Biochemist: How does a small protein grip a surface where exposed hydrophobic side chains and backbone groups lie among charges that are comfortable in water? Our target is a DUF3558 domain-containing protein from Alphaproteobacteria.

The target sequence is: MMKLTAIVAAFAALGMAGCQPAPVVAADGPAPAPAPAGPQTTTAFGVAFDHAAGLGTRPCDGDMPRCTILFDPAAEAYMRDLLTVQVHDGPLETVAAAEAGFERNAEGRLMTTYGRFEPVAVEAFEVNGEPGLRAIITCGISDPETGFHAGAGECLWAVVSDGTRSVVISSSGFGNGLEAAEKVVNSIRFAAN

The starting minibinder, of 63 residues, is: RRRRKDLEYAEISPVEEGDEVRIIATFYDEDGNVVDVIERTVSVKDEDEFKNAVLEIIREYLA

Here is the predicted structure of the unmutated complex.
Amino acid sequence: MMKLTAIVAAFAALGMAGCQPAPVVAADGPAPAPAPAGPQTTTAFGVAFDHAAGLGTRPCDGDMPRCTILFDPAAEAYMRDLLTVQVHDGPLETVAAAEAGFERNAEGRLMTTYGRFEPVAVEAFEVNGEPGLRAIITCGISDPETGFHAGAGECLWAVVSDGTRSVVISSSGFGNGLEAAEKVVNSIRFAAN
Amino acid sequence: RRRRKDLEYAEISPVEEGDEVRIIATFYDEDGNVVDVIERTVSVKDEDEFKNAVLEIIREYLA
Repeated sequence: MMKLTAIVAAFAALGMAGCQPAPVVAADGPAPAPAPAGPQTTTAFGVAFDHAAGLGTRPCDGDMPRCTILFDPAAEAYMRDLLTVQVHDGPLETVAAAEAGFERNAEGRLMTTYGRFEPVAVEAFEVNGEPGLRAIITCGISDPETGFHAGAGECLWAVVSDGTRSVVISSSGFGNGLEAAEKVVNSIRFAAN
Repeated sequence: RRRRKDLEYAEISPVEEGDEVRIIATFYDEDGNVVDVIERTVSVKDEDEFKNAVLEIIREYLA
């Protein structure tokens, strides 16, 4: 019975007409808003990104600054939150080191040791003309009482920067967090600022 | 350099079962062989309750 308040409505898609001529000319009373037909864009804290229709956004827990959670209201409670998007001041490599642990090893290769396994190689990429760094790591649940670590799926950690601001994306290890994070990361752009 | 087995590694696999979730914890040795599988079916209302259920499984296994 855990689903009672999580999901309100996913039924609007079929009853709506989406033809959009000149908007003011329509004479009848207001039609219901059309259901989103494809990817939606969220802009927060100067960063825009795309995600599937029907996902929601909310502030991160714990008063984290400039931080947005993307969540799936239709998902089970334990996998509802898909990822976070957090904006930091600073250039790419500074923020990537501080926030994602992306650091160069003795051979100069960019690596991360976050996760419980061998260091993972960090991949350089570009999105909408901006440089980024990313890695797929094993998420973990750590028990401070026993010191034990358990793998809890795979996470995408990514950082994209315009040179003075950097956005950090980190996915949940459960549900569709990784899939959603791929879409968000591949659509990152810095809005007007 | 550390191998996963030196940390008494486990993999957590949730499986939806109606209004509940079956949590499958698979414990691995240093060579990556499965040495045990613990399953618990729980009703959880959020991610925090899920994480606590996982920790409970781990603590019981290690006791």

Structural biologist: All structures and outcomes here are computed, not measured. Initially, the binder's first strand makes backbone hydrogen bonds with target Gly151, while its helix lies against target Tyr78, Ile141, Phe148 and Phe174. Each design is compared with its parent, the best one so far.

Biochemist: What happens with p.Glu49Leu and p.Arg59Asn, both in the binder's helix?

Structural biologist: The predicted effect is negative, so the parent stays. Binder Glu49 has no stable contact, but Arg59 forms salt bridges with target Asp143 and Glu145, which neutral asparagine cannot do. That explanation is tentative, because the variant cannot be placed reliably.

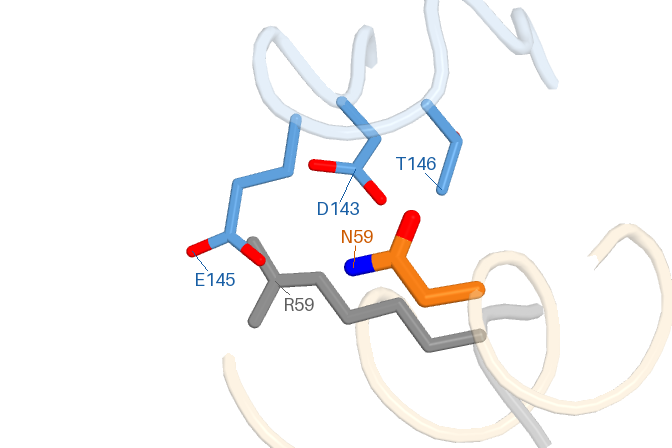
Binder p.Arg59Asn overlaid on the parent's pose, with the old side chain gray, the new one orange, and target Asp143, Glu145 and Thr146 blue. Throughout, dashed lines are the polar contacts of just the one model drawn; some don't hold up in repeat predictions, and the text doesn't count them.

Biochemist: And p.Glu11Trp in the first strand, with p.Asp46Ser in a loop?

Structural biologist: This design is far more likely to bind, by the model, and becomes the parent. Binder Glu11 only grazes target Gly151, whereas tryptophan spreads over target Phe117, Thr138, Gly151, Ala152 and Gly153. Such small residues plausibly leave room for a broad ring. Binder position 46 stays peripheral, though its contribution is not separated.

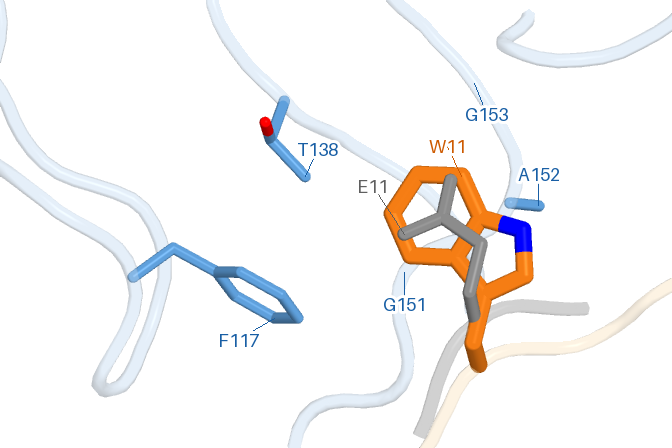
Binder p.Glu11Trp with target Phe117, Thr138, Gly151, Ala152 and Gly153.

Biochemist: What about p.Ile12His next door?

Structural biologist: The predicted effect is strongly negative. Binder Ile12 rests against target Ala150 and pairs its backbone with target Gly151. Histidine yields no dependable pose; its polar ring may suit this spot poorly.

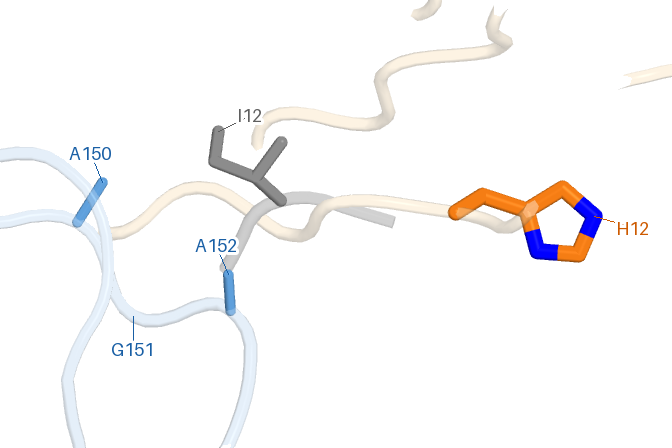
Binder p.Ile12His overlaid on the parent's pose, beside target Ala150, Gly151 and Ala152.

Biochemist: How does p.Glu8Asp in the strand fare with p.Leu55Arg in the helix?

Structural biologist: The predicted effect is positive, and both carry forward. Binder position 8 exchanges a salt bridge with target Arg116 for contact with target Phe148. Binder Arg55 gives up leucine's contact with target Ile141, still meets Asp143, and hydrogen-bonds to the target's Ser142 backbone. Either exchange could be responsible.

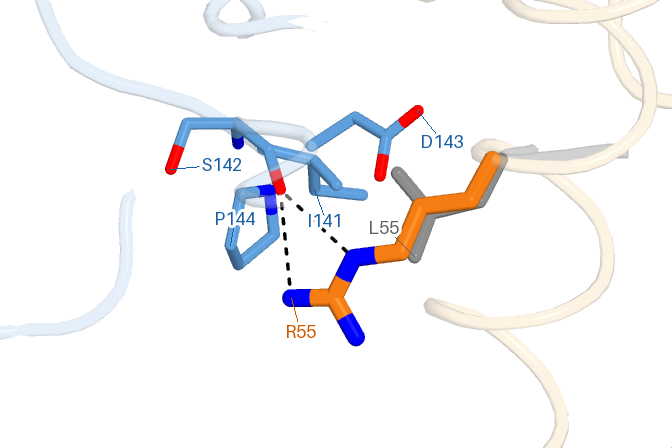
Binder p.Leu55Arg with target Ile141, Ser142, Asp143 and Pro144.

Biochemist: And p.Glu16Arg in the strand, with p.Phe50Val in the helix?

Structural biologist: By the model, this pair is less likely to bind. Binder Arg16 turns a repulsion from target Glu76 into a salt bridge. However, binder Phe50 touches target Tyr78, Ile141 and Phe174, and valine reaches only Tyr78. The lost packing may outweigh the better charge match.

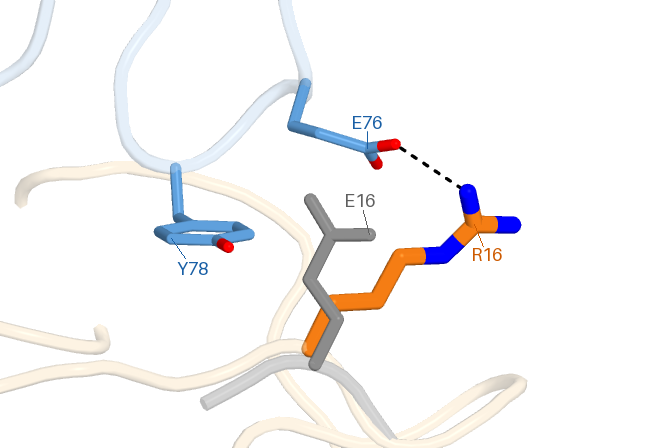
Binder p.Glu16Arg near target Glu76 and Tyr78, with the parent overlaid on the new pose.

Biochemist: What do the loop mutations p.Glu30Tyr and p.Val44Tyr do?

Structural biologist: They have a large negative predicted effect. Both original residues hardly reach the target, while binder Tyr30 contacts and hydrogen-bonds to target Arg116, and binder Tyr44 meets target Ala77. These added contacts do not explain the result.

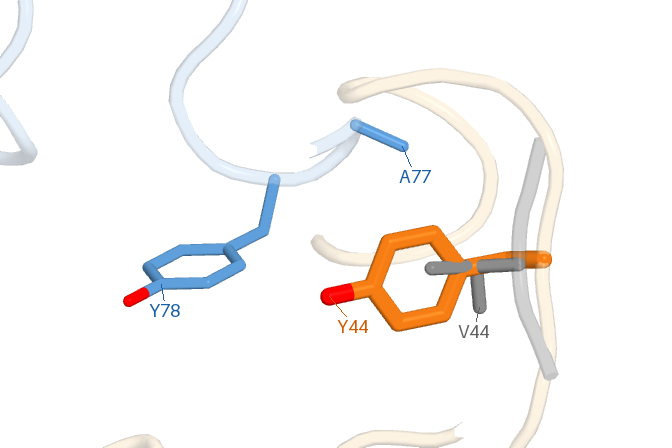
Binder p.Val44Tyr near target Ala77 and Tyr78, with the parent overlaid on the new pose.

Biochemist: And p.Glu47Tyr alone, in the helix?

Structural biologist: Its predicted effect is positive, making this the new parent. Binder Glu47 puts a negative charge beside target Asp81. Tyrosine lies against target Tyr78, Asp81 and Phe174, and its backbone hydrogen-bonds to that of target Ala77. Binder Lys45 also gains a backbone hydrogen bond with target Arg80. Aromatic packing and local charge relief probably both help, although binder Asp48 now approaches target Asp81.

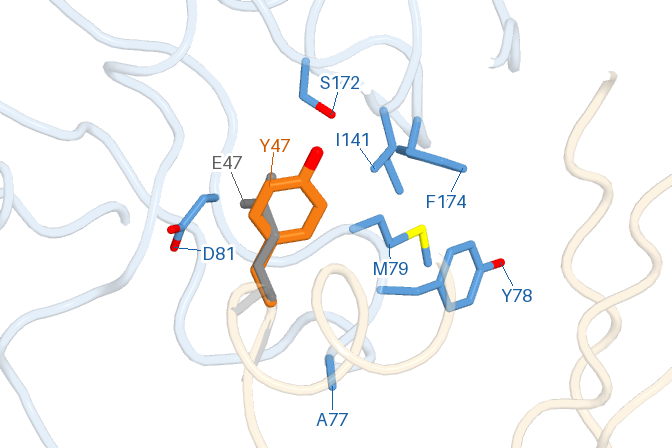
Binder p.Glu47Tyr among target Ala77, Tyr78, Asp81 and Phe174, with the parent overlaid on the new pose.

Biochemist: What about p.Leu7Ile, just before the strand, with the reversion p.Arg55Leu?

Structural biologist: The model makes this design more likely to bind, and both are kept. Binder Leu7 only brushes target Arg116, whereas isoleucine settles against target Phe148. Binder Leu55 trades the hydrogen bond to target Ser142 for renewed contact with Ile141, and binder Ala10 gains backbone pairing with target His149. Better hydrophobic coverage is plausible, but neither mutation is isolated.

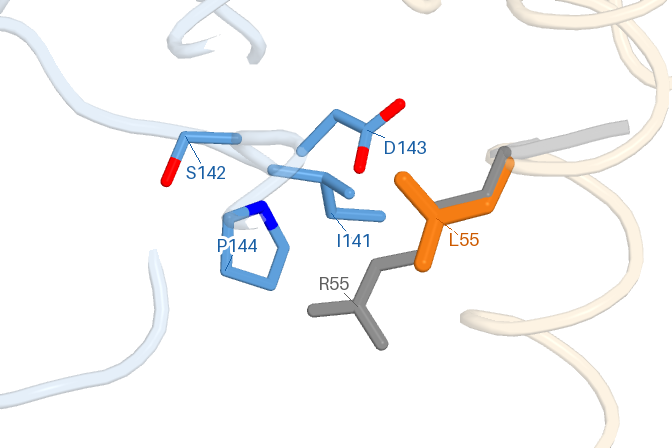
Binder p.Arg55Leu with target Ile141, Ser142, Asp143 and Pro144.

Biochemist: How about p.Ala10Glu in the strand with p.Tyr47Phe?

Structural biologist: The predicted effect is strongly negative. The binder adopts a different pose, where Glu10 loses alanine's packing against target Phe148 and Ala150 and its backbone bonds to His149 and Gly151. Of tyrosine's partners, binder Phe47 retains only target Phe174. A carboxylate may disrupt the strand pairing, but the missing hydroxyl could matter too.

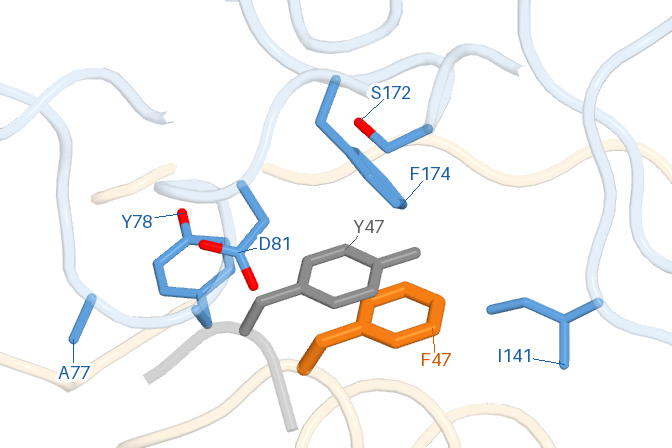
Binder p.Tyr47Phe with target Ala77, Tyr78, Asp81 and Phe174.

Biochemist: And p.Asp8Asn, with p.Asp48Glu in the helix?

Structural biologist: Binding is far less likely, by the model. In the current parent, binder Asp8 forms a salt bridge with target Arg116; asparagine loses it and merely skims target Phe148. Binder position 48 remains an acid near target Asp61. The pose shifts and the backbone bond to target His149 disappears, so the salt bridge may help align the strand.

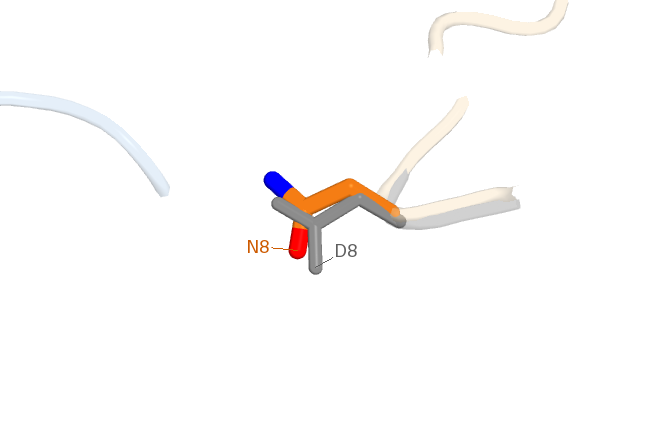
Binder p.Asp8Asn, with the parent overlaid on the new pose and no target residue close enough to draw.

Biochemist: What comes of p.Tyr9Trp and p.Ile12Tyr, both in the strand?

Structural biologist: A large negative effect is predicted. Binder Trp9 keeps target Phe117 and adds Arg116. Binder Tyr12 keeps isoleucine's contacts and adds target Gly140, Ile141 and Ala152. The contacts give no clear reason, though the bigger rings might crowd the paired strands.

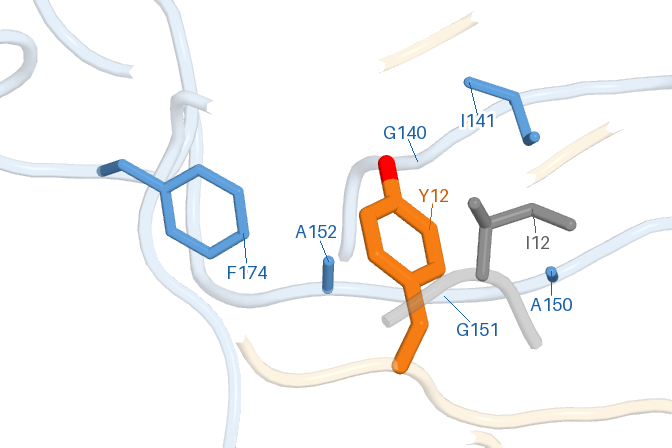
Binder p.Ile12Tyr with target Gly140, Ile141, Ala150, Gly151, Ala152 and Phe174.

Biochemist: And p.Pro14Ile in the strand, with p.Tyr47Arg?

Structural biologist: This one is much less likely to bind, by the model. Binder Pro14 and Tyr47 both touch target Tyr78 and Phe174. In the shifted pose, isoleucine keeps only Tyr78, while arginine forms a salt bridge with target Asp81 but loses both rings and the backbone bond to target Ala77. A charge pair seems insufficient to replace them.

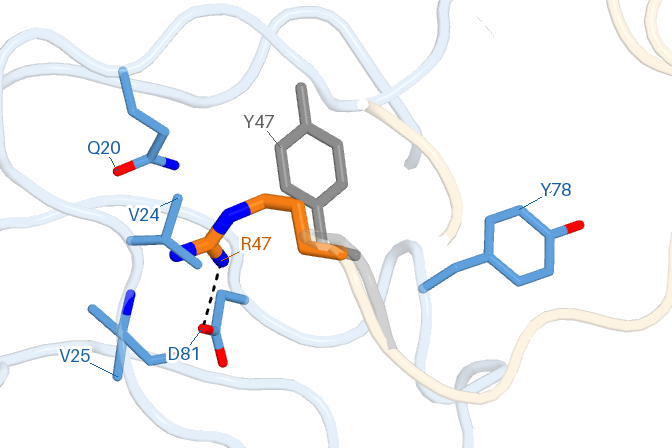
Binder p.Tyr47Arg near target Tyr78 and Asp81, with the parent overlaid on the new pose.

Biochemist: What about p.Val21Arg in the second strand, with p.Arg59His?

Structural biologist: The predicted effect is strongly negative. Binder Val21 scarcely reaches target Tyr78; arginine leans on it and pairs with target Glu76, while binder Glu16 loses its hydrogen bond to that tyrosine. Binder His59, shorter and mostly neutral, loses the salt bridges to target Asp143 and Glu145, plausibly a substantial cost.

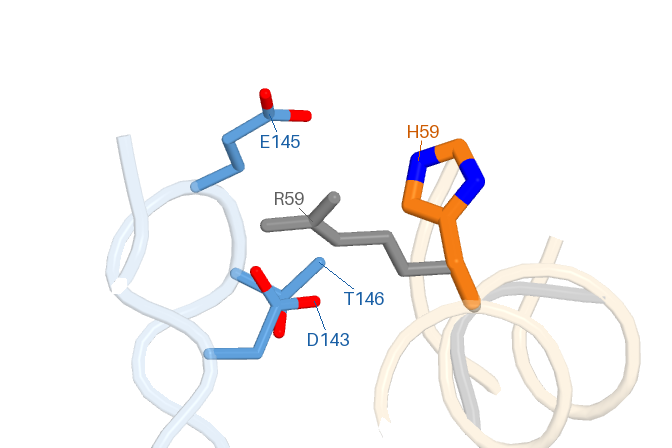
Binder p.Arg59His near target Asp143, Glu145 and Thr146, with the parent overlaid on the new pose.

Biochemist: And p.Ile7Leu with p.Arg59Phe?

Structural biologist: Together they make binding less likely, by the model. Binder position 7 loosens its contact with target Phe148, and binder Phe59 finds no lasting partner where arginine meets the target's acids. Either loss could account for it.

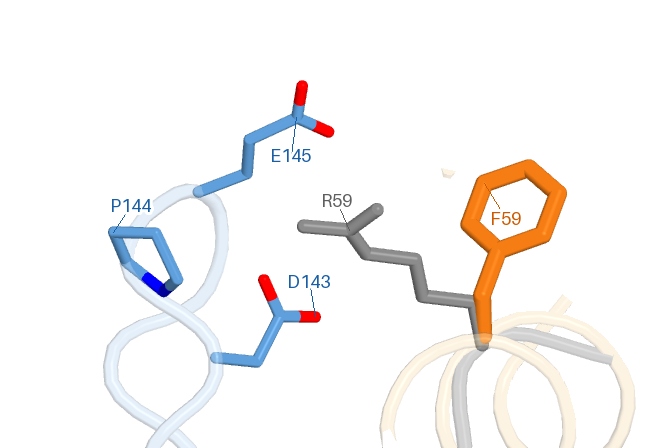
Binder p.Arg59Phe with target Asp143, Pro144 and Glu145.

Biochemist: How do p.Ala10Leu and p.Val21Trp fare?

Structural biologist: Their predicted effect is strongly negative, and no reliable pose emerges. Binder Ala10 sits against target Phe148 and Ala150, where leucine may be too bulky. Tryptophan, replacing a valine at the fringe of target Tyr78, could also contribute.

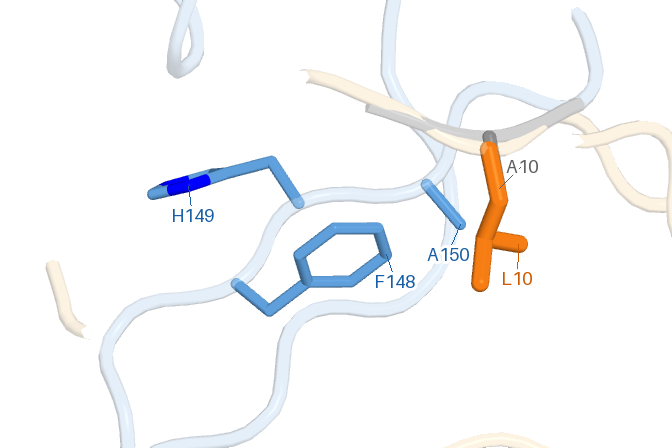
Binder p.Ala10Leu overlaid on the parent's pose, beside target Phe148, His149 and Ala150.

Biochemist: What does p.Trp11Gln do on its own?

Structural biologist: It leaves the design far less likely to bind, by the model. Glutamine still touches target Phe117 and Gly151 but loses Thr138, Ala152 and Gly153. This isolates binder Trp11 and supports the idea that its broad ring matters.

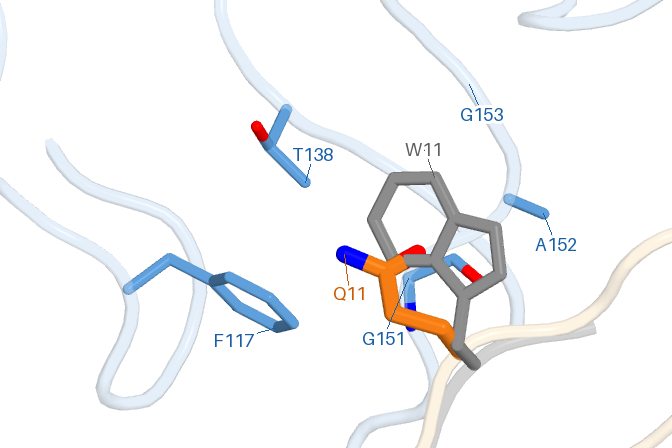
Binder p.Trp11Gln with target Phe117, Thr138, Gly151, Ala152 and Gly153.

Biochemist: And p.Ala10Leu paired with p.Ile12Val?

Structural biologist: The prediction is a large negative effect. Binder Leu10 keeps alanine's packing partners but loses the backbone bond to target His149. Binder Val12 remains bonded to target Gly151 but no longer reaches Ala150 or Phe174. There may be too much bulk at one position and too little at the other.

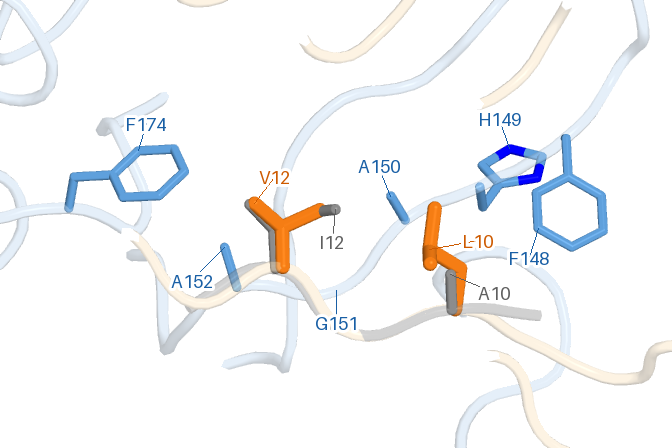
Binder p.Ala10Leu and p.Ile12Val with target Phe148, His149, Ala150, Gly151 and Phe174.

Biochemist: What about p.Tyr9Ile alone?

Structural biologist: Its predicted effect is strongly negative. Isoleucine, like tyrosine, touches target Phe117, but binder Asp8 loses its salt bridge to target Arg116, and binder Ala10 its bond to target His149. The tyrosine may help position its neighbours.

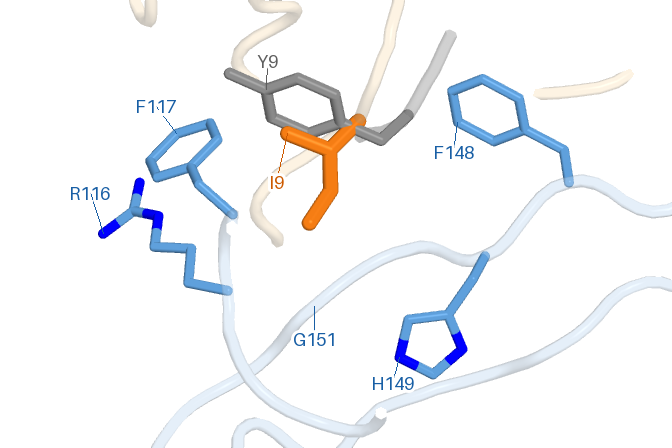
Binder p.Tyr9Ile with target Arg116, Phe117, Phe148, His149 and Gly151.

Biochemist: Which design is best overall?

Structural biologist: The one carrying p.Leu7Ile, p.Glu8Asp, p.Glu11Trp, p.Asp46Ser and p.Glu47Tyr, with binder Leu55 restored. By the model, it is far more likely to bind than the start, and its interface is confidently predicted.

Its sequence is: RRRRKDIDYAWISPVEEGDEVRIIATFYDEDGNVVDVIERTVSVKSYDEFKNAVLEIIREYLA

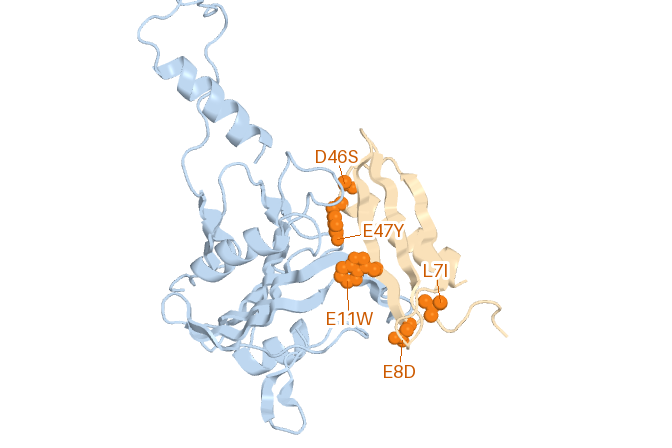
The whole final complex, with the target pale blue, the binder pale orange, and side chains that differ from the start as orange spheres.

Biochemist: So what does this target want from a binder?

Structural biologist: The predictions favor a strand that pairs with the backbone of target His149 and Gly151. Along it, they favor tyrosine at binder position 9 against target Phe117, a small alanine at 10, tryptophan at 11 across the target's glycine-rich stretch, and isoleucine at 12. Binder Ile7 against target Phe148 and an acid at binder position 8 near target Arg116 appear to support it.

They also favor covering target Tyr78 and Phe174 with binder Pro14, Tyr47 and Phe50, laying hydrophobic helix residues against target Ile141 and Phe148, and facing target Asp143 and Glu145 with binder Arg59. The evidence is firmest for binder positions 9, 11, 12 and 47, where single mutations isolate the effect.

The predictions argue against bulk or charge at binder position 10, rings at 12, smaller side chains at 9, 11 or 50, and removing the positive charge at 59. Extra contacts or a new salt bridge are no guarantee of better predicted binding, especially when existing packing is lost.